# Mutational analysis of a nanobody designed against the sulfurtransferase PspE

The target was thiosulfate sulfurtransferase PspE from Eubacteriales, possibly a single domain of it: MEFETISPREIDAYLFREGYVVIDLREPREFRKLHLKGAVCIPYEQLEEGVRFLRNQILILYCERGGTSLMAARELSEKGYRVKTMIGGIQAYQGRNSESYIGGGT

The starting nanobody had this sequence: QVQLVETGGGLVQPGGSLRLSCTASGFTFSGFMVTWYRQAPGKQRELVAVIITNDGSTNYTDSVRGRFTISRDNTKNMVYLQMNSLKPEDTAVYYCNVVFGESWGQGTQVTVSS

In silico complex, binder last:
Amino acid sequence: MEFETISPREIDAYLFREGYVVIDLREPREFRKLHLKGAVCIPYEQLEEGVRFLRNQILILYCERGGTSLMAARELSEKGYRVKTMIGGIQAYQGRNSESYIGGGT
Amino acid sequence: QVQLVETGGGLVQPGGSLRLSCTASGFTFSGFMVTWYRQAPGKQRELVAVIITNDGSTNYTDSVRGRFTISRDNTKNMVYLQMNSLKPEDTAVYYCNVVFGESWGQGTQVTVSS
Repeated sequence: MEFETISPREIDAYLFREGYVVIDLREPREFRKLHLKGAVCIPYEQLEEGVRFLRNQILILYCERGGTSLMAARELSEKGYRVKTMIGGIQAYQGRNSESYIGGGT
Repeated sequence: QVQLVETGGGLVQPGGSLRLSCTASGFTFSGFMVTWYRQAPGKQRELVAVIITNDGSTNYTDSVRGRFTISRDNTKNMVYLQMNSLKPEDTAVYYCNVVFGESWGQGTQVTVSS
């Protein structure tokens, strides 16, 4: 099954869209420092277990720089998931829909 | 370090109900996928229910669908499992975890017996 790559400019359209789940593949520590609003943290090592209950959703993956999420998108697509991945990861994101759960040190 | 605490287990007759609670210290559930697992003696842990705390989306393994309801209260940093119509095969230690979780709590024992 094929998957789509998307640019950082495009991800805002999916963050709160019904039928889509935006997934941050990084570790919880990095997620808490900065993540896209509406994203759910599922580290890559646990991704296969975490998405088994999301088969009816379109999965939008991102990571730090895009490498891991591209690999994950290929893997999940081969297993029949509908998947997109953001090129450049959160490092390339310049929009207004990021947030931090860690105060002070932002 | 994330520490998870499960409560609400007990002994109940078939057809009865229990409500399990999950909380974490040093961690906020909002933004994460939280799961309930169970482990019966001599068996591997199995997924029971999952919630995406952001939008409240849920899913369940087939054996509990329609009987169990996972929910969250982000303001209290709590996740719950309402278990209705309990059967002897639901007997297990129940654990909550986040998908990334590297440690497990003590769990809470649920025993369904006549």

The target site combined helical residues (Pro28, Phe31, Arg32, Gly50, Phe53), a strand (Tyr20, Val21) and loops including Gly38 to Pro43, Leu54, Gln57 and Tyr101. Both chains were numbered sequentially, without an antibody numbering scheme. None of these binders was made or assayed, so all structures and binding effects are predictions. Each mutant was compared with the template, the best design up to that point.

## 1. I52E

Ile52, in the binder's CDR2, lay against target Val21, Val40 and Leu54. Following I52E, the binder was predicted to bind far more weakly. No reliable complex emerged, probably because a carboxylate is costly to bury among aliphatic side chains.

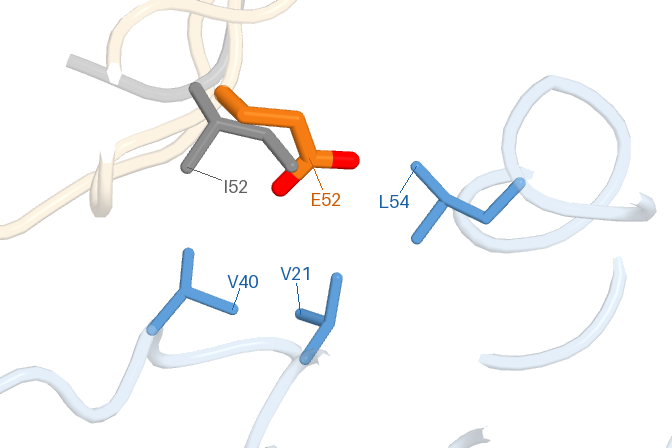
I52E overlaid on the template's pose near Val21, Val40 and Leu54, with the old side chain gray, the new one orange and target residues blue. In every panel, a dashed line is a polar contact in that particular model; the text counts only contacts that most of the models share.

## 2. F32W + S57G

Phe32 in CDR1 contacted target Pro28, Phe31 and Cys41, while Ser57 in CDR2 only grazed target Gln57. After both mutations, the binder was expected to bind more loosely. Its placement became uncertain. Tryptophan may have been too large, or glycine may have loosened CDR2, but neither was examined alone.

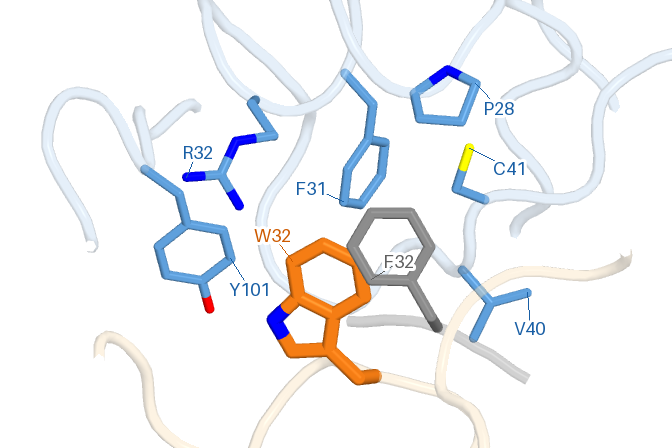
F32W among target Pro28, Phe31, Arg32 and Cys41.

## 3. N54P

Asn54 in CDR2 hydrogen-bonded to the backbone of target Gly38 and Ala39. Introducing N54P decreased the predicted affinity. Proline merely rested against Gly38, and its inability to donate a hydrogen bond probably accounted for the loss.

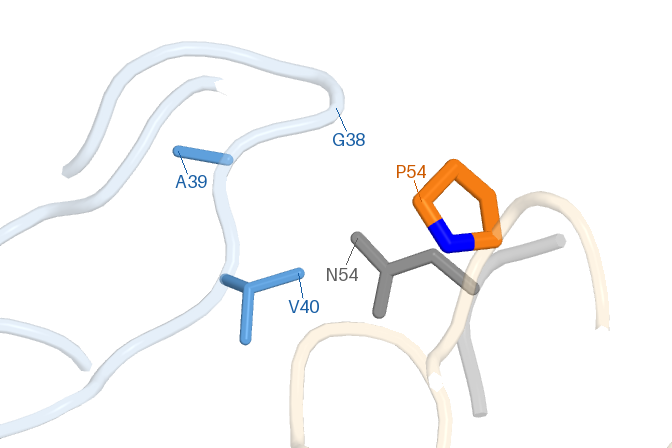
N54P beside target Gly38, Ala39 and Val40.

## 4. G31W

Gly31 in CDR1 formed a main-chain hydrogen bond with the backbone of target Cys41. Following G31W, modelled binding was weaker. The mutant had no well-defined binding mode, suggesting that the close approach of the two backbones left little room for a side chain.

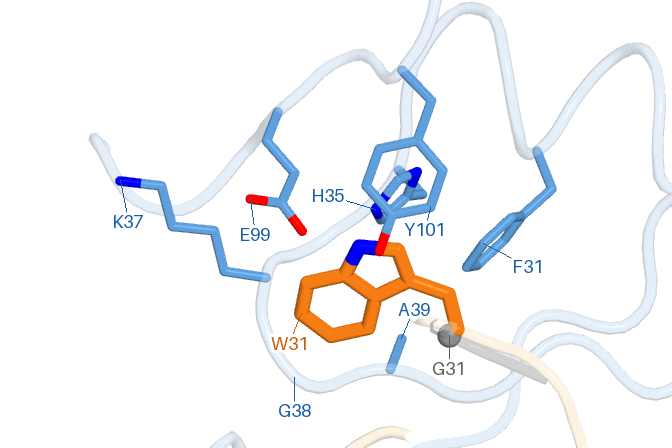
G31W superimposed on the template's pose near target Phe31, His35, Ala39 and Tyr101.

## 5. F100I

Phe100 in CDR3 leaned on target Pro28 and Pro43. After F100I, the binder was predicted to hold the target more loosely. It could not be positioned with confidence. Aromatic faces stack well on proline rings, which branched isoleucine presumably could not reproduce.

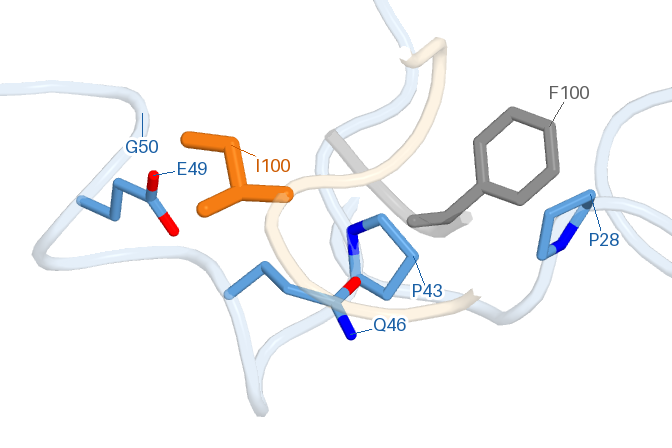
F100I laid onto the template's pose near target Pro28, Pro43 and Gln46.

## 6. S57R

Binder Ser57 made only marginal contact with target Gln57. Introducing S57R increased the computed affinity, and this mutant became the template. Arginine hydrogen-bonded to Gln57 and the backbone of target Tyr20, its length apparently reaching partners that serine could not.

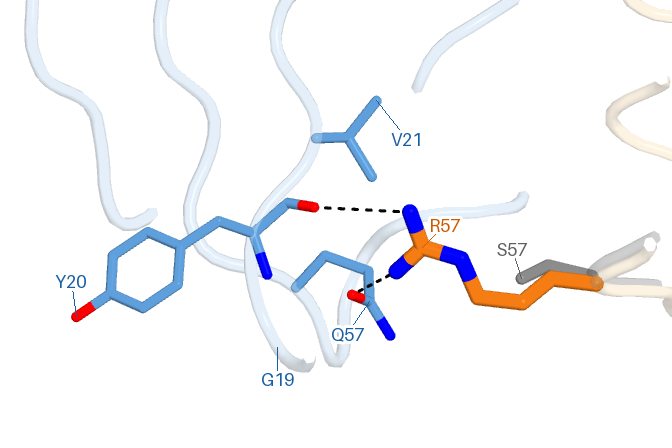
S57R with target Gly19, Tyr20, Val21 and Gln57.

## 7. R57H

Binder Arg57 held hydrogen bonds to the target's Tyr20 backbone and Gln57. Following R57H, the binder was expected to bind more weakly. Histidine bonded instead to the backbone of target Phe53, evidently a poor exchange for the longer side chain's contacts.

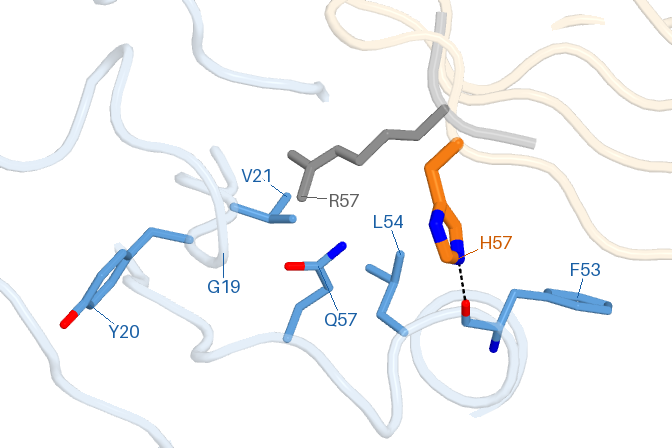
R57H near target Tyr20, Phe53 and Gln57.

## 8. M33W

Met33 in CDR1 sat against target Ile42. After M33W, predicted binding was much looser. Tryptophan met target Val21, Val40 and Leu54 in a shifted pose. Binder Thr61 and Glu102 gained contacts with target Phe53 and Pro28, respectively, but Gly31 and Phe32 lost theirs with target Cys41, and Asn54 its bond to Gly38. The bulky ring had probably displaced CDR1.

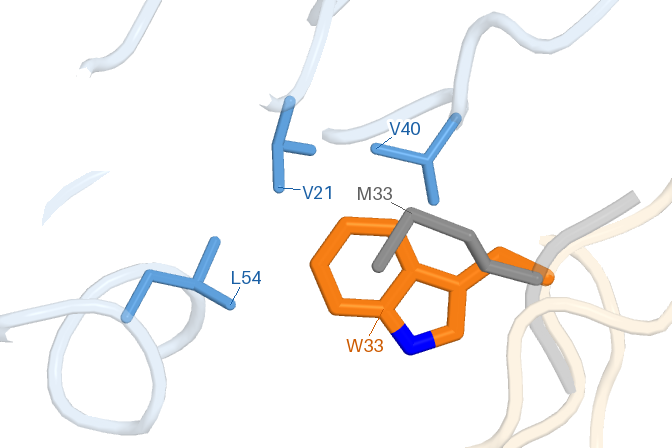
M33W near target Val21, Val40 and Leu54, with the template laid onto the mutant's pose.

## 9. S30I

Ser30 in CDR1 both touched and hydrogen-bonded to target Tyr101. Introducing S30I raised the predicted affinity, and the mutation was carried forward with Arg57. Isoleucine still lay against Tyr101, although that hydrogen bond disappeared, as did the one from binder Asn54 to target Gly38. A larger nonpolar surface on the tyrosine ring plausibly outweighed both losses.

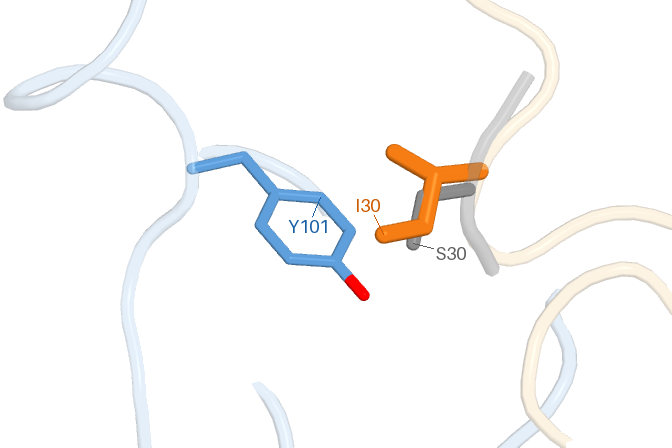
S30I beside target Tyr101.

## 10. M33I

In this template, binder Met33 contacted target Ile42 and Leu54. Following M33I, the binder was predicted to bind about as strongly as before, and the template was retained. Isoleucine touched target Val40 and Ile42. Binder Asn54 regained its bond to Gly38, while Val99 left target Gly50. One medium-sized hydrophobic residue seemed to serve as well as the other.

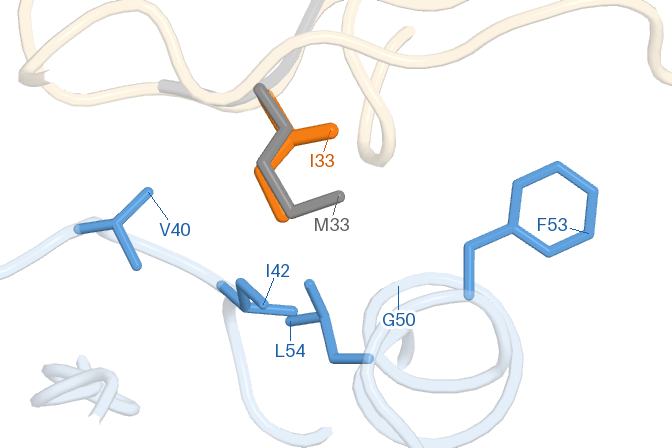
M33I among target Val40, Ile42 and Leu54.

## 11. R57S

This reversion replaced the binder arginine that bridged target Tyr20 and Gln57. After R57S, the binder was expected to bind less tightly. Serine again scarcely reached Gln57, and the binder's Thr28 and Val99 lost contact with target Arg32 and Gly50, respectively. Ile52 gained target Leu54 and Asn54 recovered Gly38, but these apparently did not compensate for arginine's hydrogen bonds.

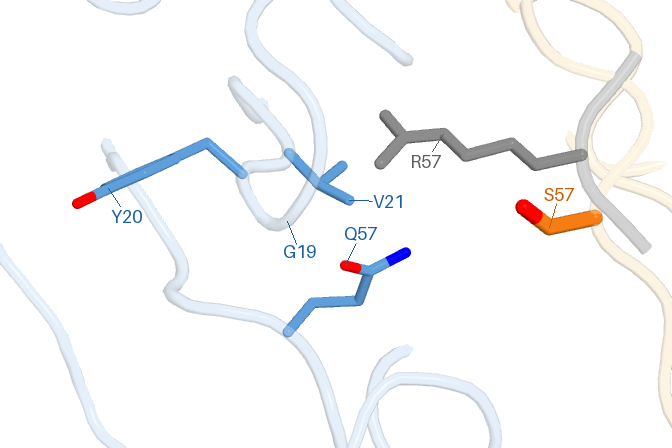
R57S with target Tyr20, Val21 and Gln57.

## 12. F27Y

Phe27 in CDR1 only brushed target Arg32. Introducing F27Y lowered the modelled affinity. Tyrosine nevertheless lay against Arg32 and hydrogen-bonded to it, while binder Asn54 regained target Gly38 and Val99 lost target Gly50. These contacts did not explain the decline.

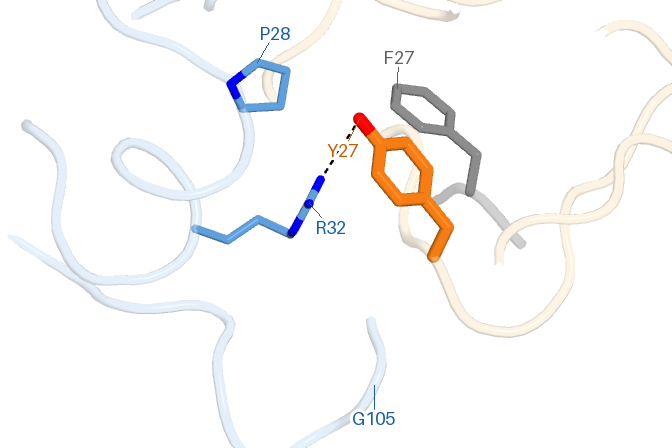
F27Y near target Pro28, Arg32 and Gly105.

## 13. F32L

Binder Phe32 was now surrounded by target Pro28, Phe31, Arg32 and Cys41. Following F32L, the binder was predicted to bind much more weakly. Leucine made only glancing contact with target Val40 and Cys41, so hydrophobicity without a broad, flat ring appeared insufficient.

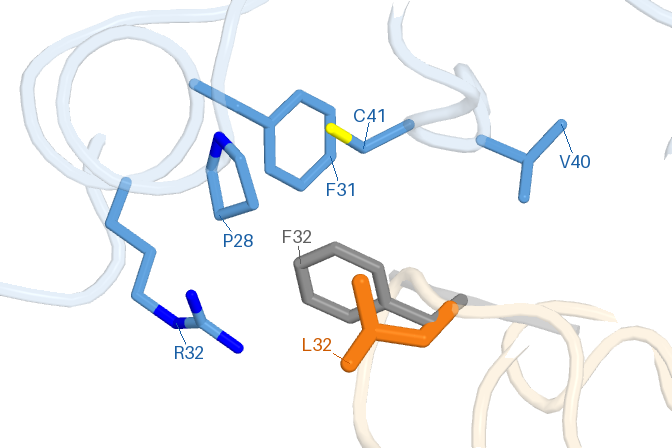
L32 in place of F32 among target Pro28, Phe31, Arg32, Val40 and Cys41.

## 14. M33W + V99S

Binder Met33 contacted target Ile42 and Leu54, and Val99 in CDR3 contacted target Gly50. After both mutations, computed binding was far looser. Tryptophan touched Ile42, Gly50 and Leu54, serine hydrogen-bonded to the target's Cys41 backbone, and Asn54 regained Gly38. These contacts offered no clear cause. Tryptophan was suspect, having fared poorly alone, but serine's contribution remained unknown.

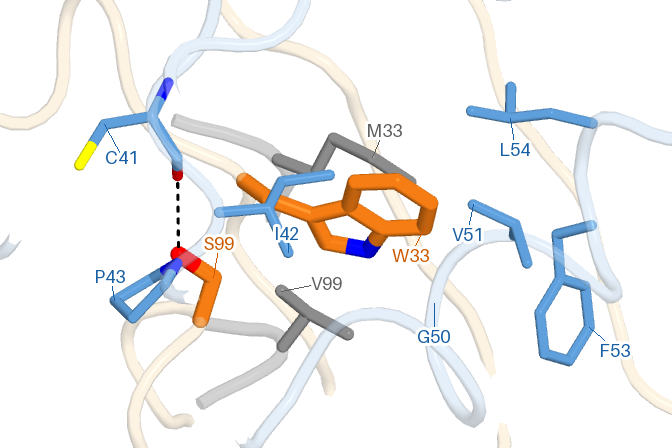
M33W + V99S near target Cys41, Ile42, Gly50 and Leu54.

## 15. F32Y

The ring of binder Phe32 lay among target Pro28, Phe31, Arg32 and Cys41. Introducing F32Y left the predicted affinity roughly unchanged, and the template stood. Tyrosine kept only the Phe31 and Cys41 contacts, and binder Thr28 lost its bond to Arg32. Preserving the six-membered ring was probably enough.

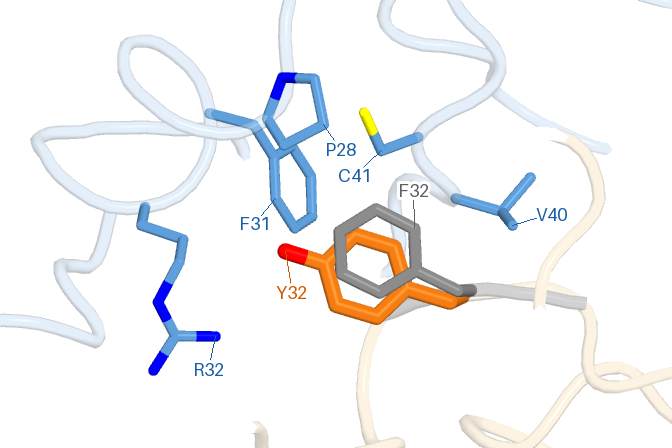
F32Y with target Pro28, Phe31, Arg32 and Cys41.

## 16. F32G

This mutation removed the binder side chain that contacted target Pro28, Phe31, Arg32 and Cys41. Following F32G, the binder was expected to bind far more weakly. Glycine hardly reached target Val40, and the pose moved. Binder Thr28, Ile30 and Gly31 lost their hold on Arg32, Tyr101 and Cys41, respectively, while CDR3 made new contacts with target Pro28 and Gly50. The ring therefore seemed to anchor CDR1 as a whole.

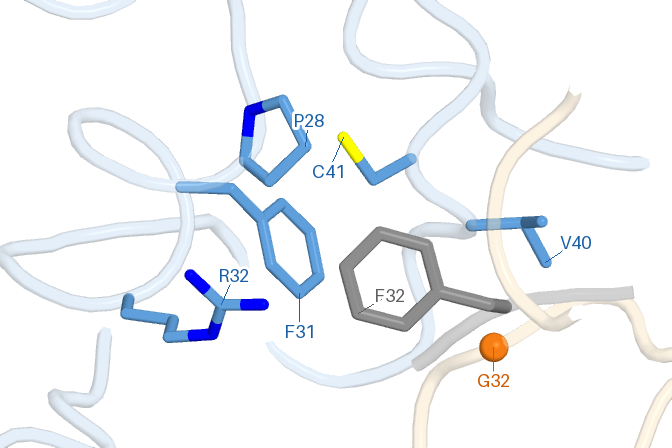
F32G among target Pro28, Phe31, Val40 and Cys41.

## 17. G31M

Binder Gly31 paired with target Cys41 through their backbones. After G31M, the binder was predicted to bind much more loosely. As with tryptophan, no dependable pose was found. Even a flexible side chain seemed not to fit, or the loop needed a conformation favored by glycine.

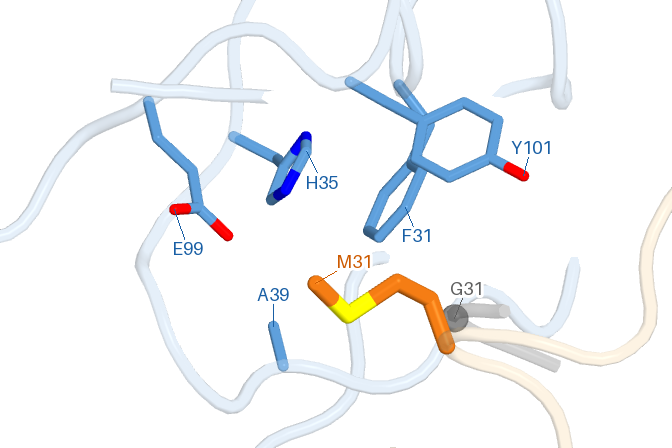
G31M near target Phe31, His35, Ala39 and Tyr101.

## 18. M33I + F100Y

Binder Met33 touched target Ile42 and Leu54, and Phe100 touched target Pro28, Pro43 and Gln46. Introducing both mutations greatly increased the predicted affinity, and both were kept. Isoleucine contacted Val40, Ile42 and Leu54, tyrosine stayed against the prolines, and binder Thr35 gained target Phe53. Because M33I alone had been neutral on this template, the gain probably came from F100Y, either alone or in cooperation with Ile33. No new hydrogen bond explained the hydroxyl's apparent benefit.

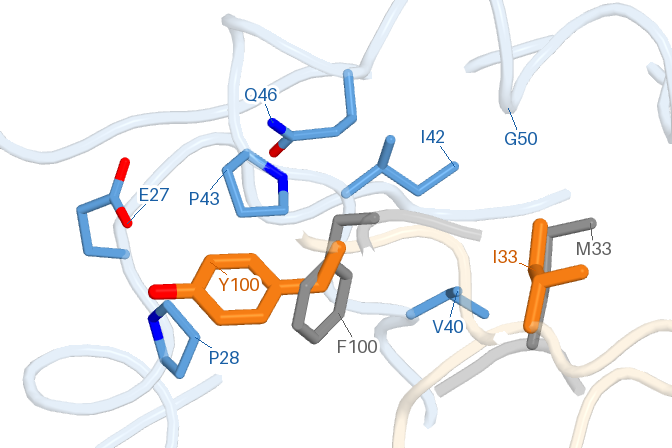
M33I + F100Y with target Pro28, Val40, Ile42, Pro43 and Gln46.

## The resulting design and the target's preferences

The best design carried S30I + M33I + S57R + F100Y and was predicted to bind far better than the starting nanobody, through a confidently modelled interface.

Its sequence was: QVQLVETGGGLVQPGGSLRLSCTASGFTFIGFIVTWYRQAPGKQRELVAVIITNDGRTNYTDSVRGRFTISRDNTKNMVYLQMNSLKPEDTAVYYCNVVYGESWGQGTQVTVSS

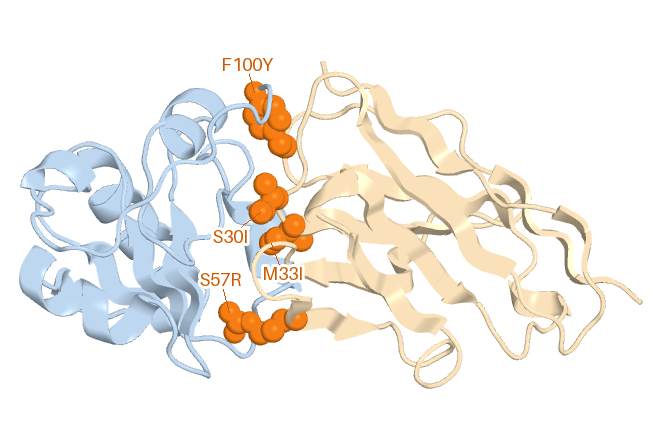
The final complex, with the target pale blue, the binder pale orange and the side chains that differ from the start as orange spheres.

The predictions favored an interface centered on CDR1. Binder position 31 needed glycine, whose backbone paired with target Cys41, and position 32 needed phenylalanine or tyrosine against target Phe31 and Cys41. Position 33 suited a medium-sized hydrophobic residue on target Ile42 and Leu54, and position 30 favored isoleucine over serine against target Tyr101.

In CDR2, the models favored nonpolar Ile52 near target Leu54, Asn54 bonded to the Ala39 backbone, and a long hydrogen-bond donor, Arg57, reaching Tyr20 and Gln57. In CDR3, they favored an aromatic residue at position 100 against the target's prolines, with tyrosine best in the company of Ile33. Binder Thr35, Leu47, Val50 and Val99 surrounded target Phe53, although none was varied alone.

The predictions argued against a negative charge at binder position 52, large side chains at 31, loss of the ring at 32 or 100, tryptophan at 33, proline at 54 and short residues at 57. Added contacts alone were a poor guide, since tyrosine at position 27 gained a hydrogen bond yet was predicted to weaken binding.